The starting design is a 94-residue helical minibinder that lays its third and fourth helices across its target, an ABM domain-containing protein from Bacilli.

Target sequence: MIRVDFLYKVKTSDLPQMMKKFEESIQAEFQSTPSNVKIEMAFYKENETTLISLNIYYNSEKDYELRTKFERSQQGWLNIWFKENDIFELVSQNVFFVQ

Starting binder: DDDDDDDDDDDDEVIAELIEFAREIMNGEATEEELEEFLERYGGSPGAQAMMVILQILFFLRDLLRENADDPEMSAILMEVMNDLYEELMRLAQ

In silico complex, binder last:
């Protein structure tokens, strides 16, 4: 089992738009091969900036790679997450092995 | 032929509890302790992870709405997003 930790940074005033991105990301067209065992979200608001921790559990690195490839093969996914000059910064992305 | 219906019945219990808790969030009555207990009981439920994500986002937005009660523009945006999320939750629950 692995956990992939995403850390996002966003202006607090842009949080509603950021939450809309997460809502769009869970739509059925992106779920055709669900490999997510569990999803955890946490928020840390610091003045005008908010940090968002998104931790996603997969059964294996292979499941993570297959899910990521499936998502990125779709223009709808690219329009959500790979816009130029978007509202968020991906501060870090790390893969952890879970016992 | 359809053990899937039995699995759907178990998911139907989790879905029913999710809908009820989401209503408590929208009404402003849900507590952080209640969310923690809910996630401990149901948070690993197969087939409900998308709805669990929505529930956690709704709870965060409800708290943010409270913190921004004196900002009408932000409050309107937050309420619109919360309503959209609640409608998506109800669509997933069908």
């Amino acid at each position: 089992m692995i956990r992939v930790d995403f850390l996002y940074k966003v202006k607090t005033s842009d949080l509603p738009q950021m939450m809309k991105k997460f809502e769009e990301s869970i739509q059925a067209e992106f779920q055709s091969t669900p490999s997510n065992v569990k999803i955890e979200m946490a928020f840390y608001k610091e003045n005008e900036t908010t940090l968002i921790s998104l931790n996603i559990y997969y059964n294996s690195e292979k499941d993570y790679e297959l899910r990521t490839k499936f998502e990125r093969s779709q223009q709808g996914w690219l329009n959500i997450w790979f816009k130029e000059n978007d509202i968020f910064e991906l501060v870090s992305q790390n893969v952890f092995f879970v016992q | 032929d359809d053990d899937d219906d039995d699995d759907d019945d178990d998911d139907d219990e989790v879905i029913a509890e999710l809908i009820e808790f989401a209503r408590e969030i929208m009404n402003g009555e849900a507590t952080e302790e209640e969310l923690e207990e809910f996630l401990e009981r149901y948070g690993g439920s197969p087939g409900a992870q998308a709805m669990m994500v929505i529930l956690q986002i709704l709870f965060f937005l409800r708290d943010l709405l409270r913190e921004n009660a004196d900002d009408p523009e932000m409050s309107a945006i937050l309420m619109e997003v919360m309503n959209d999320l609640y409608e998506e939750l109800m669509r997933l629950a069908q």

The binder's helix 3 runs along the target's strands and neighbouring helical surface, with Ile57, Phe60, Leu61 and Leu64 covering a hydrophobic patch made of target Leu15, Met19, Phe22, Met41 and Phe43. Helix 4 follows the target from Ser13 to Glu23. At the edges, binder Glu67 and Asp84 form salt bridges with target Lys45 and Lys20, respectively.

Every structure and effect on binding described here is a computed, presumably reasonable guess, and none has been measured. Each round changes the binder and compares the result with the current lead, the best design up to that point.

## Round 1: position 74

What does Met74→Val do in helix 4? It is predicted to impair binding, and the starting design stays. The methionine rests against target Ser13, while the valine variant cannot be placed reliably on the target. A short, branched side chain may lack the reach needed here.

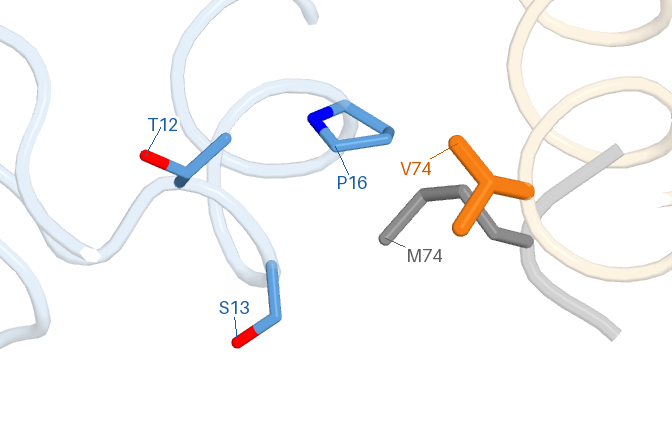
Met74→Val near target Thr12, Ser13 and Pro16, with the old side chain gray, the new one orange and target residues blue. The close-ups each come from a single predicted structure, whose polar contacts are dashed; some don't hold up in repeat predictions, and the text doesn't count them.

## Round 2: position 77

How does Ile77→Glu fare, one turn along? The predicted effect is positive, and this becomes the current lead. Both side chains lie against target Pro16, and binder Val53 gains contact with target Ile26. Glutamate may suit a partly exposed position, but the contacts do not clearly explain the gain.

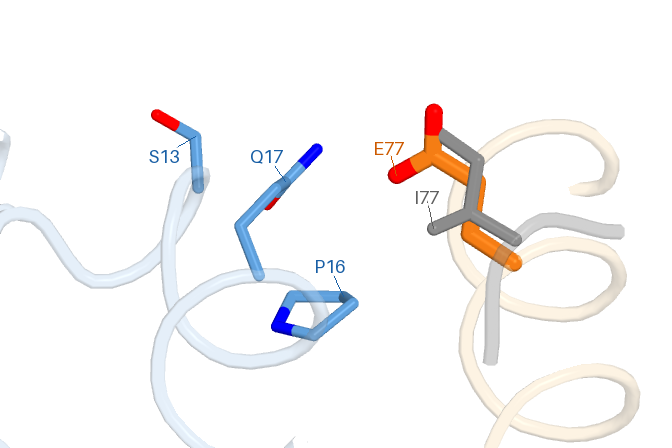
Ile77→Glu beside target Ser13, Pro16 and Gln17.

## Round 3: helices 2, 3 and 4

What follows from Leu39→Lys, Gln56→Leu, Glu77→Arg and Val81→Ile? Computed binding goes down, so the set is dropped. Binder Gln56 hydrogen-bonds to the backbone of target Ile39 and Met41, which leucine's side chain cannot do. That loss may outweigh Arg77's new hydrogen bonds to target Ser13 and Gln17. Binder position 81 still meets target Pro16, and binder position 39 stays off the interface.

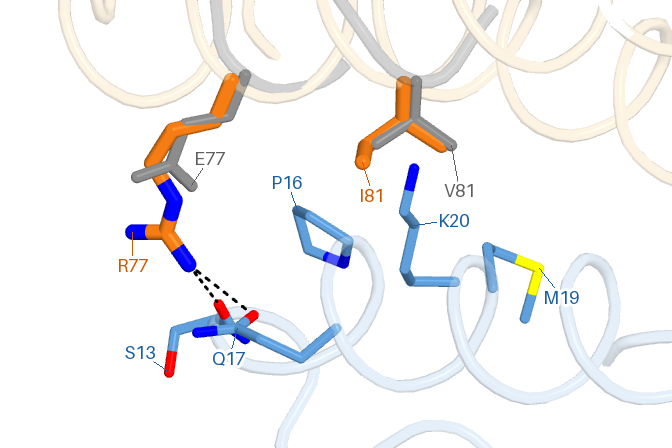
Glu77→Arg and Val81→Ile with target Ser13, Pro16, Gln17, Met19 and Lys20.

## Round 4: along helix 3

What happens with Ala50→Lys, Phe60→Met, Leu61→Tyr and Leu64→Gly? The variant ranks far worse, with no dependable placement, and is discarded. In the current lead these residues cover target Ile26, Leu15, Phe43 and Met19. Losing a ring, enlarging a leucine and adding helix-weakening glycine could each disturb that fit.

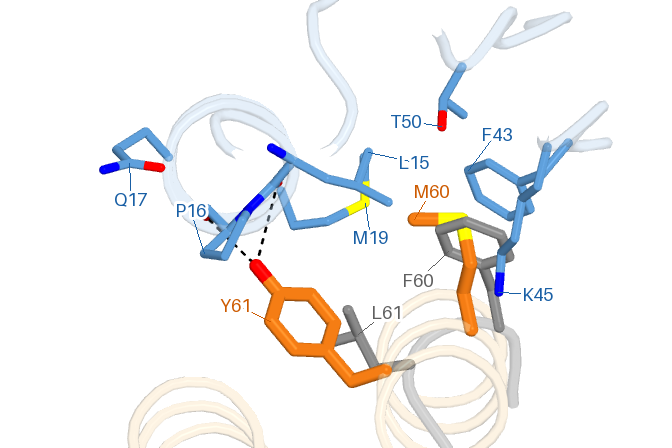
Phe60→Met and Leu61→Tyr among target residues including Leu15, Met19 and Phe43.

## Round 5: both contact helices

How about Gln49→Val, Phe60→Leu, Leu78→Arg and Leu85→Asn? They are predicted to be highly damaging and are not kept. No trustworthy complex emerges. Valine cannot reproduce Gln49's hydrogen bond to the backbone of target Ile39, and polar residues replace the leucines against target Pro16 and Glu23. These losses, or the missing Phe60 ring, could be responsible.

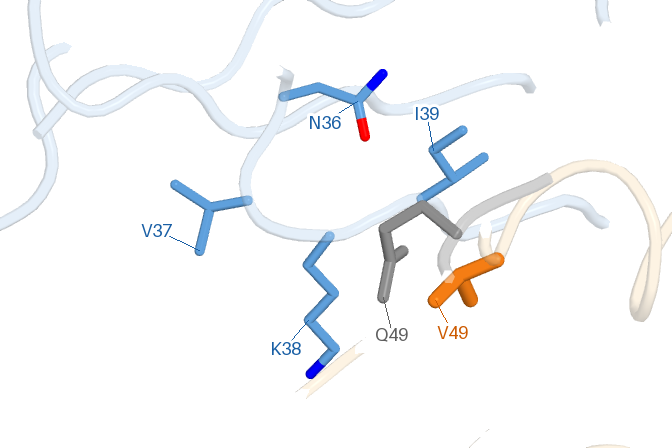
Gln49→Val next to target Asn36, Val37, Lys38 and Ile39.

## Round 6: positions 49, 50, 74 and 84

Where do Gln49→Arg, Ala50→Ile, Met74→Thr and Asp84→Arg leave the design? It ranks worse, and the current lead stands. Arg49 hydrogen-bonds to target Ser35 and Asn36, Ile50 adds target Gln31, and Arg84 pairs with target Glu23 where aspartate paired with Lys20. Thr74, however, loses hold of target Ser13 and Pro16. That echoes round 1, although this set cannot isolate the cause.

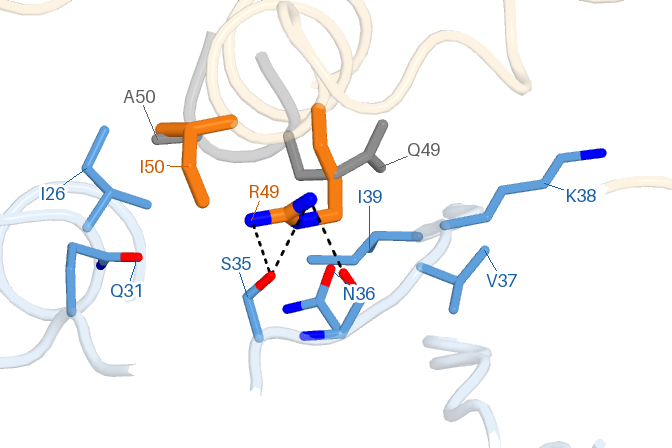
Gln49→Arg and Ala50→Ile with target Ile26, Gln31 and Ser35 through Ile39.

## Round 7: positions 50, 56, 57 and 67

What comes of Ala50→Pro, Gln56→Met, Ile57→Val and Glu67→Lys? The predicted effect is strongly negative, and all are dropped. The variant's position on the target is uncertain. Proline can distort a helix, methionine gives up Gln56's backbone hydrogen bonds, and valine offers the hydrophobic patch less surface. Lys67 would also face target Lys45 with a like charge.

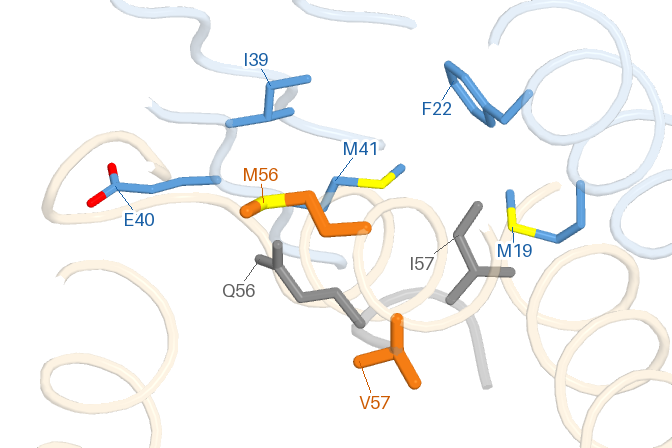
Gln56→Met and Ile57→Val, laid onto the earlier design's pose, with target Met19, Phe22, Ile39 and Met41.

## Round 8: position 49

What does Gln49→Arg do alone? It is predicted to improve binding greatly, giving a new current lead. Glutamine lies along target Val37 to Ile39, whereas arginine meets target Ser35, and the binder shifts. Binder Phe60 gains target Met19 and Met41, and Gln56 settles against target Ile39. Binder Ala50 and Val53 leave target Ile26, and Gln56 loses its bond to target Met41.

The benefit may come from better seating on the hydrophobic patch. The same change is part of round 6, so a losing set can conceal a useful member.

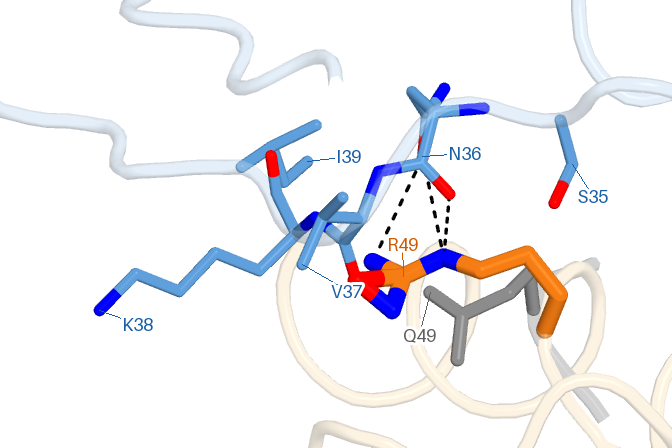
Gln49→Arg, with the Gln49 binder laid onto the variant's pose, beside target Ser35 through Ile39.

## Round 9: a loop and two helices

What is the effect of Ser45→Val, Ala50→Arg, Met79→Arg and Val81→Ile? Computed binding goes up, and all four are carried forward. Unlike the alanine, Arg50 reaches the target, hydrogen-bonding to the Ile26 backbone and lying along Gln27, Ala28 and Gln31. Ile81 adds target Pro16 to valine's contacts with Met19, Lys20 and Glu23, while binder Asp84 stops resting on target Glu23. Binder positions 45 and 79 make no lasting contact. Arg50 and Ile81 are plausible contributors, but neither is tested alone.

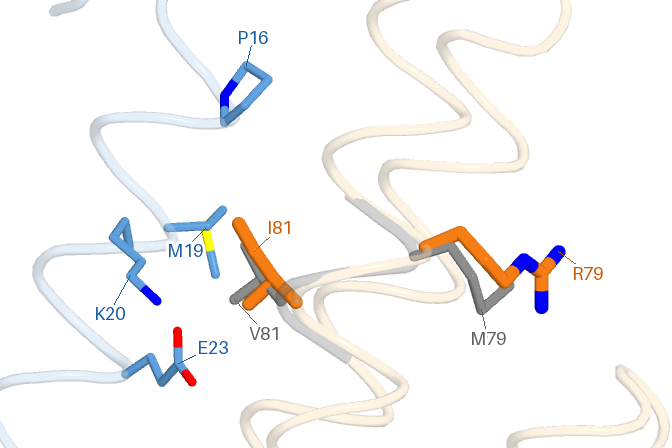
Val81→Ile and Met79→Arg with target Pro16, Met19, Lys20 and Glu23.

## Round 10: positions 50, 60, 64 and 85

How do Arg50→Asn, Phe60→Leu, Leu64→Glu and Leu85→Met fare? They are predicted to impair binding severely and are set aside. Asn50 reaches only target Gln31. Leu60 keeps target Met41 and Phe43 but loses Met19, Ala42 and Ile52, and Met85 trades target Ile26 for Met19. Glu64 leaves target Met19 and Phe43 for Leu15 and a salt bridge with Lys45. The new charge pair apparently cannot repay the lost coverage.

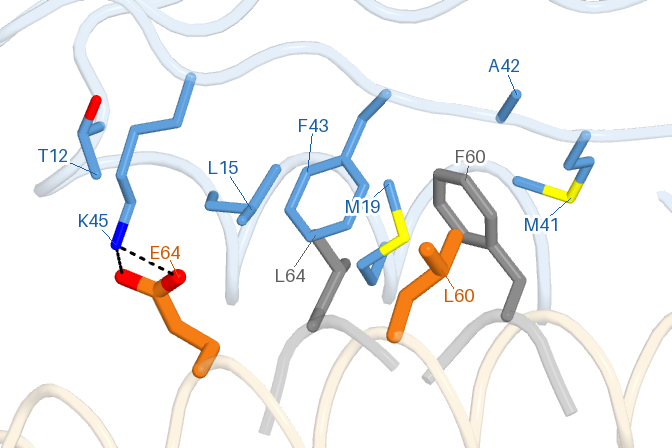
Phe60→Leu and Leu64→Glu near target Leu15, Met19, Met41, Phe43 and Lys45.

## Round 11: position 57

What about Ile57→Tyr, in the middle of helix 3? It is predicted to be tolerated without clear gain, so isoleucine stays. In this pose isoleucine only grazes the target, while the ring settles against target Phe22, Ile26, Ile39 and Met41. Losses elsewhere may offset this: binder Arg49 gives up its bond to target Val37, and Leu85 leaves target Ile26.

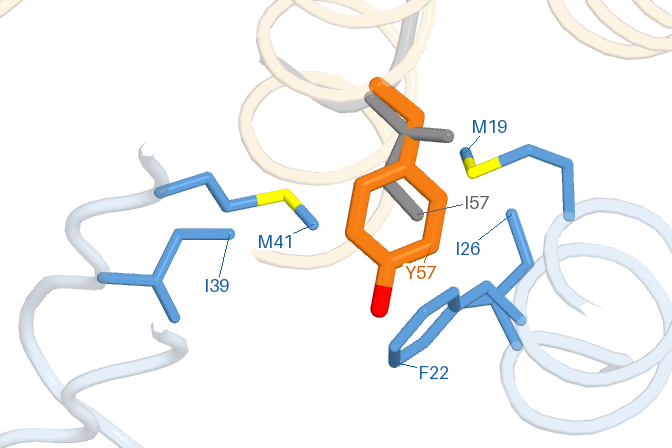
Ile57→Tyr among target Met19, Phe22, Ile26, Ile39 and Met41.

## Round 12: positions 49, 64, 67 and 85

What do Arg49→Lys, Leu64→Gln, Glu67→Asp and Leu85→Gln bring? Computed binding falls sharply, and the current lead is unchanged. Arginine engages target Asn36 and Val37, but lysine bonds only to the Asn36 backbone. The shorter Asp67 loses target Phe43 and scarcely reaches Lys45. Gln64 slips from target Met19 and Phe43 to Leu15, and Gln85 loses target Ile26. Keeping a charge evidently does not guarantee keeping its contacts.

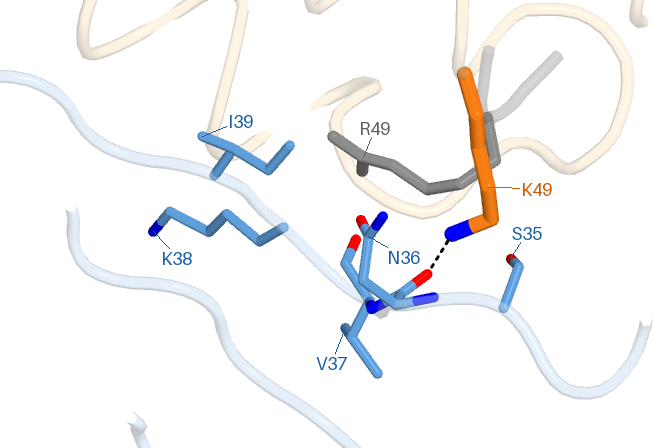
Arg49→Lys alongside target Ser35 through Ile39.

## Round 13: positions 50, 59, 77 and 81

How does the design respond to Arg50→Leu, Phe59→Tyr, Glu77→Gln and Ile81→Val? It ranks much worse, and none is adopted. Leu50 touches target Ile26 and Gln31 but cannot make arginine's hydrogen bond, and Val81 loses target Lys20 and Glu23. Gln77 keeps target Pro16, and position 59 remains off the interface. Binder Arg49 and Phe60 also lose target Val37 and Met19, respectively, suggesting a wider loosening.

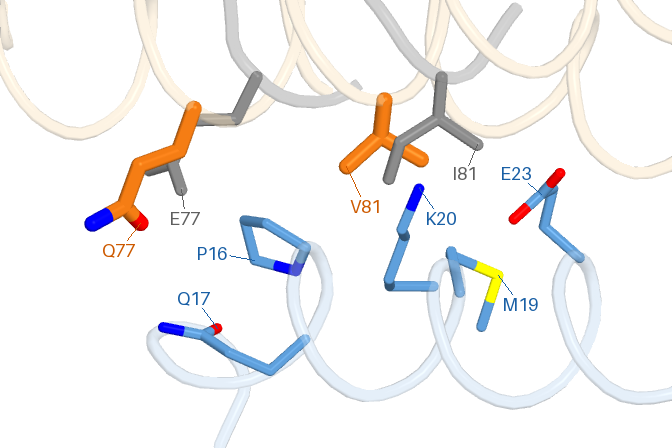
Ile81→Val and Glu77→Gln with target Pro16, Gln17, Met19, Lys20 and Glu23.

## Round 14: position 43

What does Gly43→Ser do in a binder loop? The predicted effect is neutral, and glycine stays. Neither residue makes steady contact with the target, which fits the result.

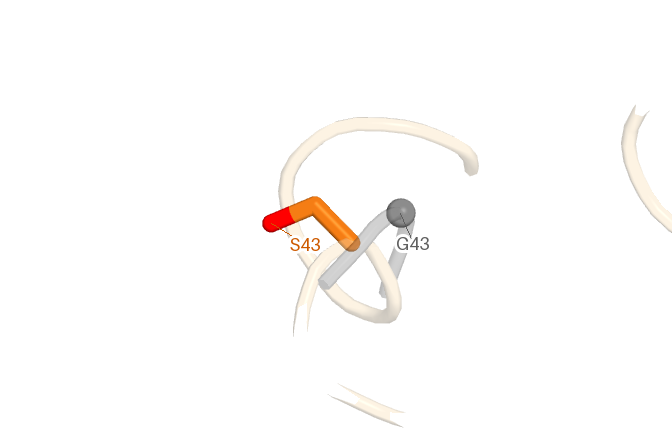
Gly43→Ser, with no target residue close enough to draw.

## Round 15: position 52

And Met52→Arg, in helix 3? Computed binding holds about level, so it is not taken up. Neither side chain engages the target, and a new bond from binder Arg49 to the backbone of target Asn36 brings no evident benefit.

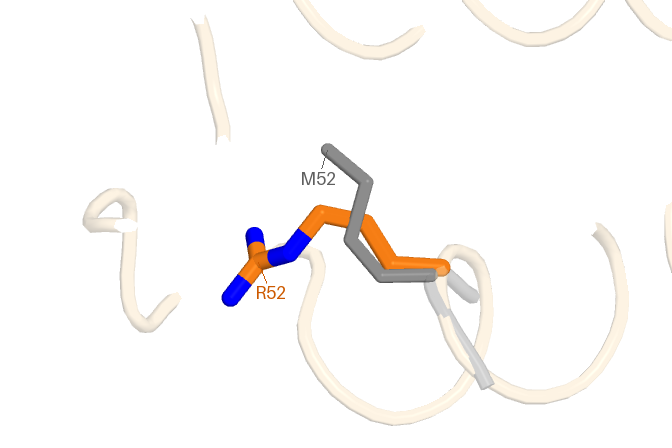
Met52→Arg, with no target residue near enough to show.

## Round 16: position 64

How does Leu64→Met compare? It ranks about the same, and leucine remains. Methionine keeps target Met19 and Phe43 and adds Leu15, while binder Asn68 comes to rest on target Lys45. Either hydrophobic side chain seems able to cover this spot.

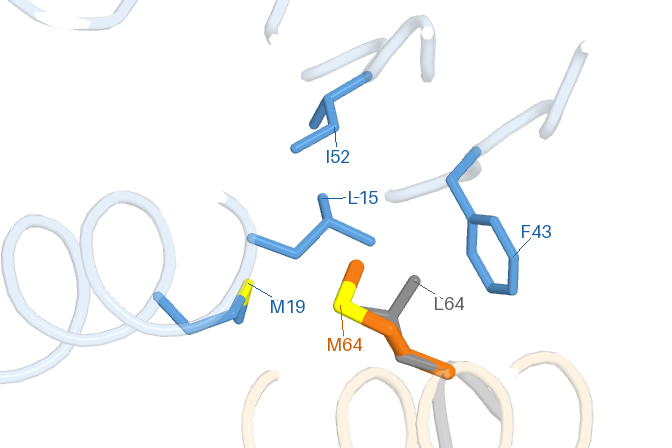
Leu64→Met with target Leu15, Met19, Phe43 and Ile52.

## Round 17: position 63

What follows from Asp63→Gln? Predicted binding hardly moves, and aspartate is retained. Both residues lie against target Phe43, and binder Leu64 gains target Leu15. The negative charge appears unnecessary here.

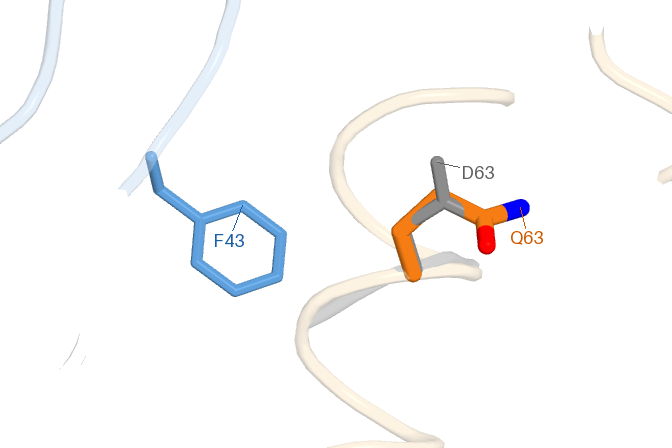
Asp63→Gln beside target Phe43.

## Round 18: positions 50, 74, 77 and 81

What happens with Arg50→Leu, Met74→Glu, Glu77→Trp and Ile81→Arg? The set is predicted to be very damaging and is left behind. No reliable pose is found. In the current lead, Met74 nestles against target Thr12, Ser13, Leu15 and Pro16, and Ile81 covers target Pro16 and Met19. Charges may be costly in those places, as may tryptophan's bulk or losing Arg50's hydrogen bond.

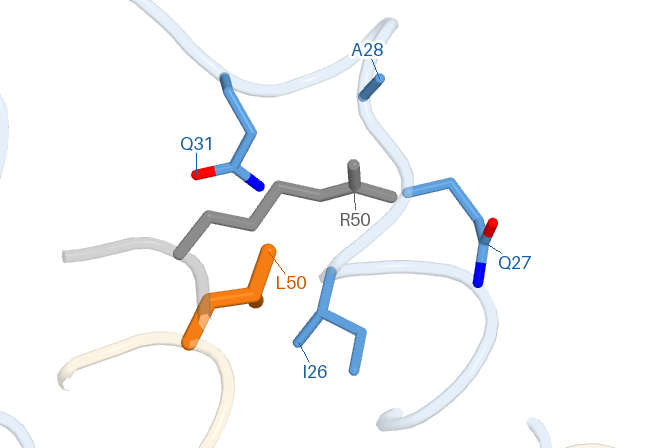
Arg50→Leu near target Ile26, Gln27, Ala28 and Gln31.

## Round 19: positions 63, 74, 78 and 81

How do Asp63→Met, Met74→His, Leu78→Phe and Ile81→Phe fare? Computed binding drops steeply, so the current lead holds. Met63 loses target Phe43, and His74 only brushes target Ser13. Phe78 loses target Met19, and Phe81 loses target Glu23. Rigid rings may fit this surface less closely than the aliphatic side chains they replace.

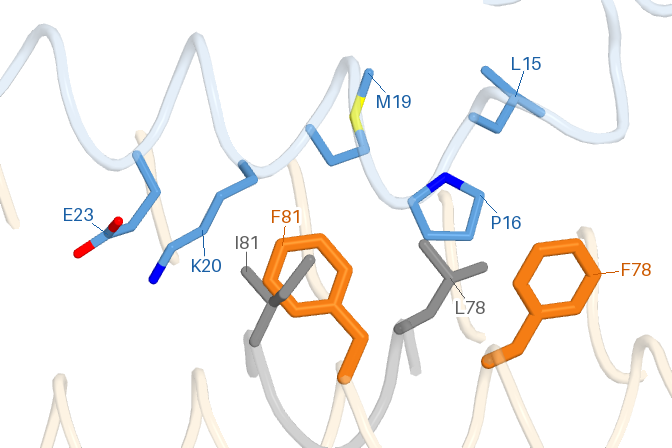
Ile81→Phe and Leu78→Phe with target Leu15, Pro16, Met19, Lys20 and Glu23.

The best design overall comes from round 9 and carries Ser45→Val, Gln49→Arg, Ala50→Arg, Ile77→Glu, Met79→Arg and Val81→Ile. It is predicted to bind far better than the start, with a confidently modelled interface.

Final binder: DDDDDDDDDDDDEVIAELIEFAREIMNGEATEEELEEFLERYGGVPGARRMMVILQILFFLRDLLRENADDPEMSAELREIMNDLYEELMRLAQ

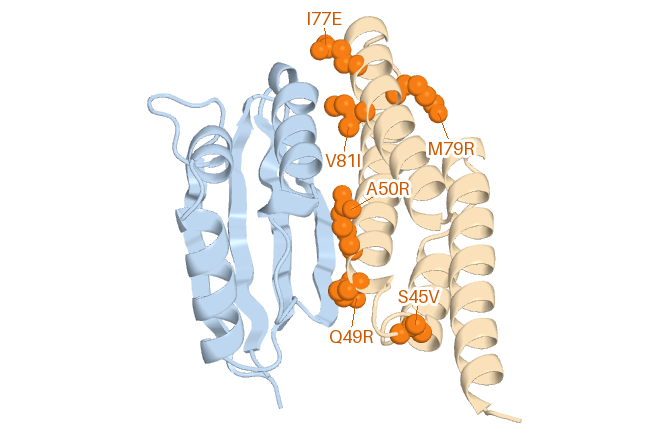
The whole final complex, target pale blue and binder pale orange, with side chains that differ from the start as orange spheres.

The predictions favor a hydrophobic centre with long polar side chains at its edges. In the binder, Phe60, Leu61 and leucine or methionine at 64 cover the patch around target Met19 and Phe43, while Val53 and Ile54 meet target Ile39 and Ile26. Position 57 accepts isoleucine or tyrosine. Along helix 4, the favored design uses aliphatic Met74, Leu78, Ile81 and Leu85 to follow the target from Thr12 to Ile26, with Glu77 beside target Pro16.

At the edges, binder Arg49 has the strongest individual support and reaches the target's loop near Asn36. Binder Arg50 and Gln56 hydrogen-bond to the backbone of target Ile26 and Ile39, respectively, and Glu67 reaches target Lys45.

The predictions disfavor a short, branched residue at binder position 74. With less certainty, since the changes come in groups, they also disfavor smaller residues at 60, polar ones at 64 or 85, rings at 78 and 81, losing the hydrogen-bonding side chains at 50 and 56, and proline or glycine within helix 3.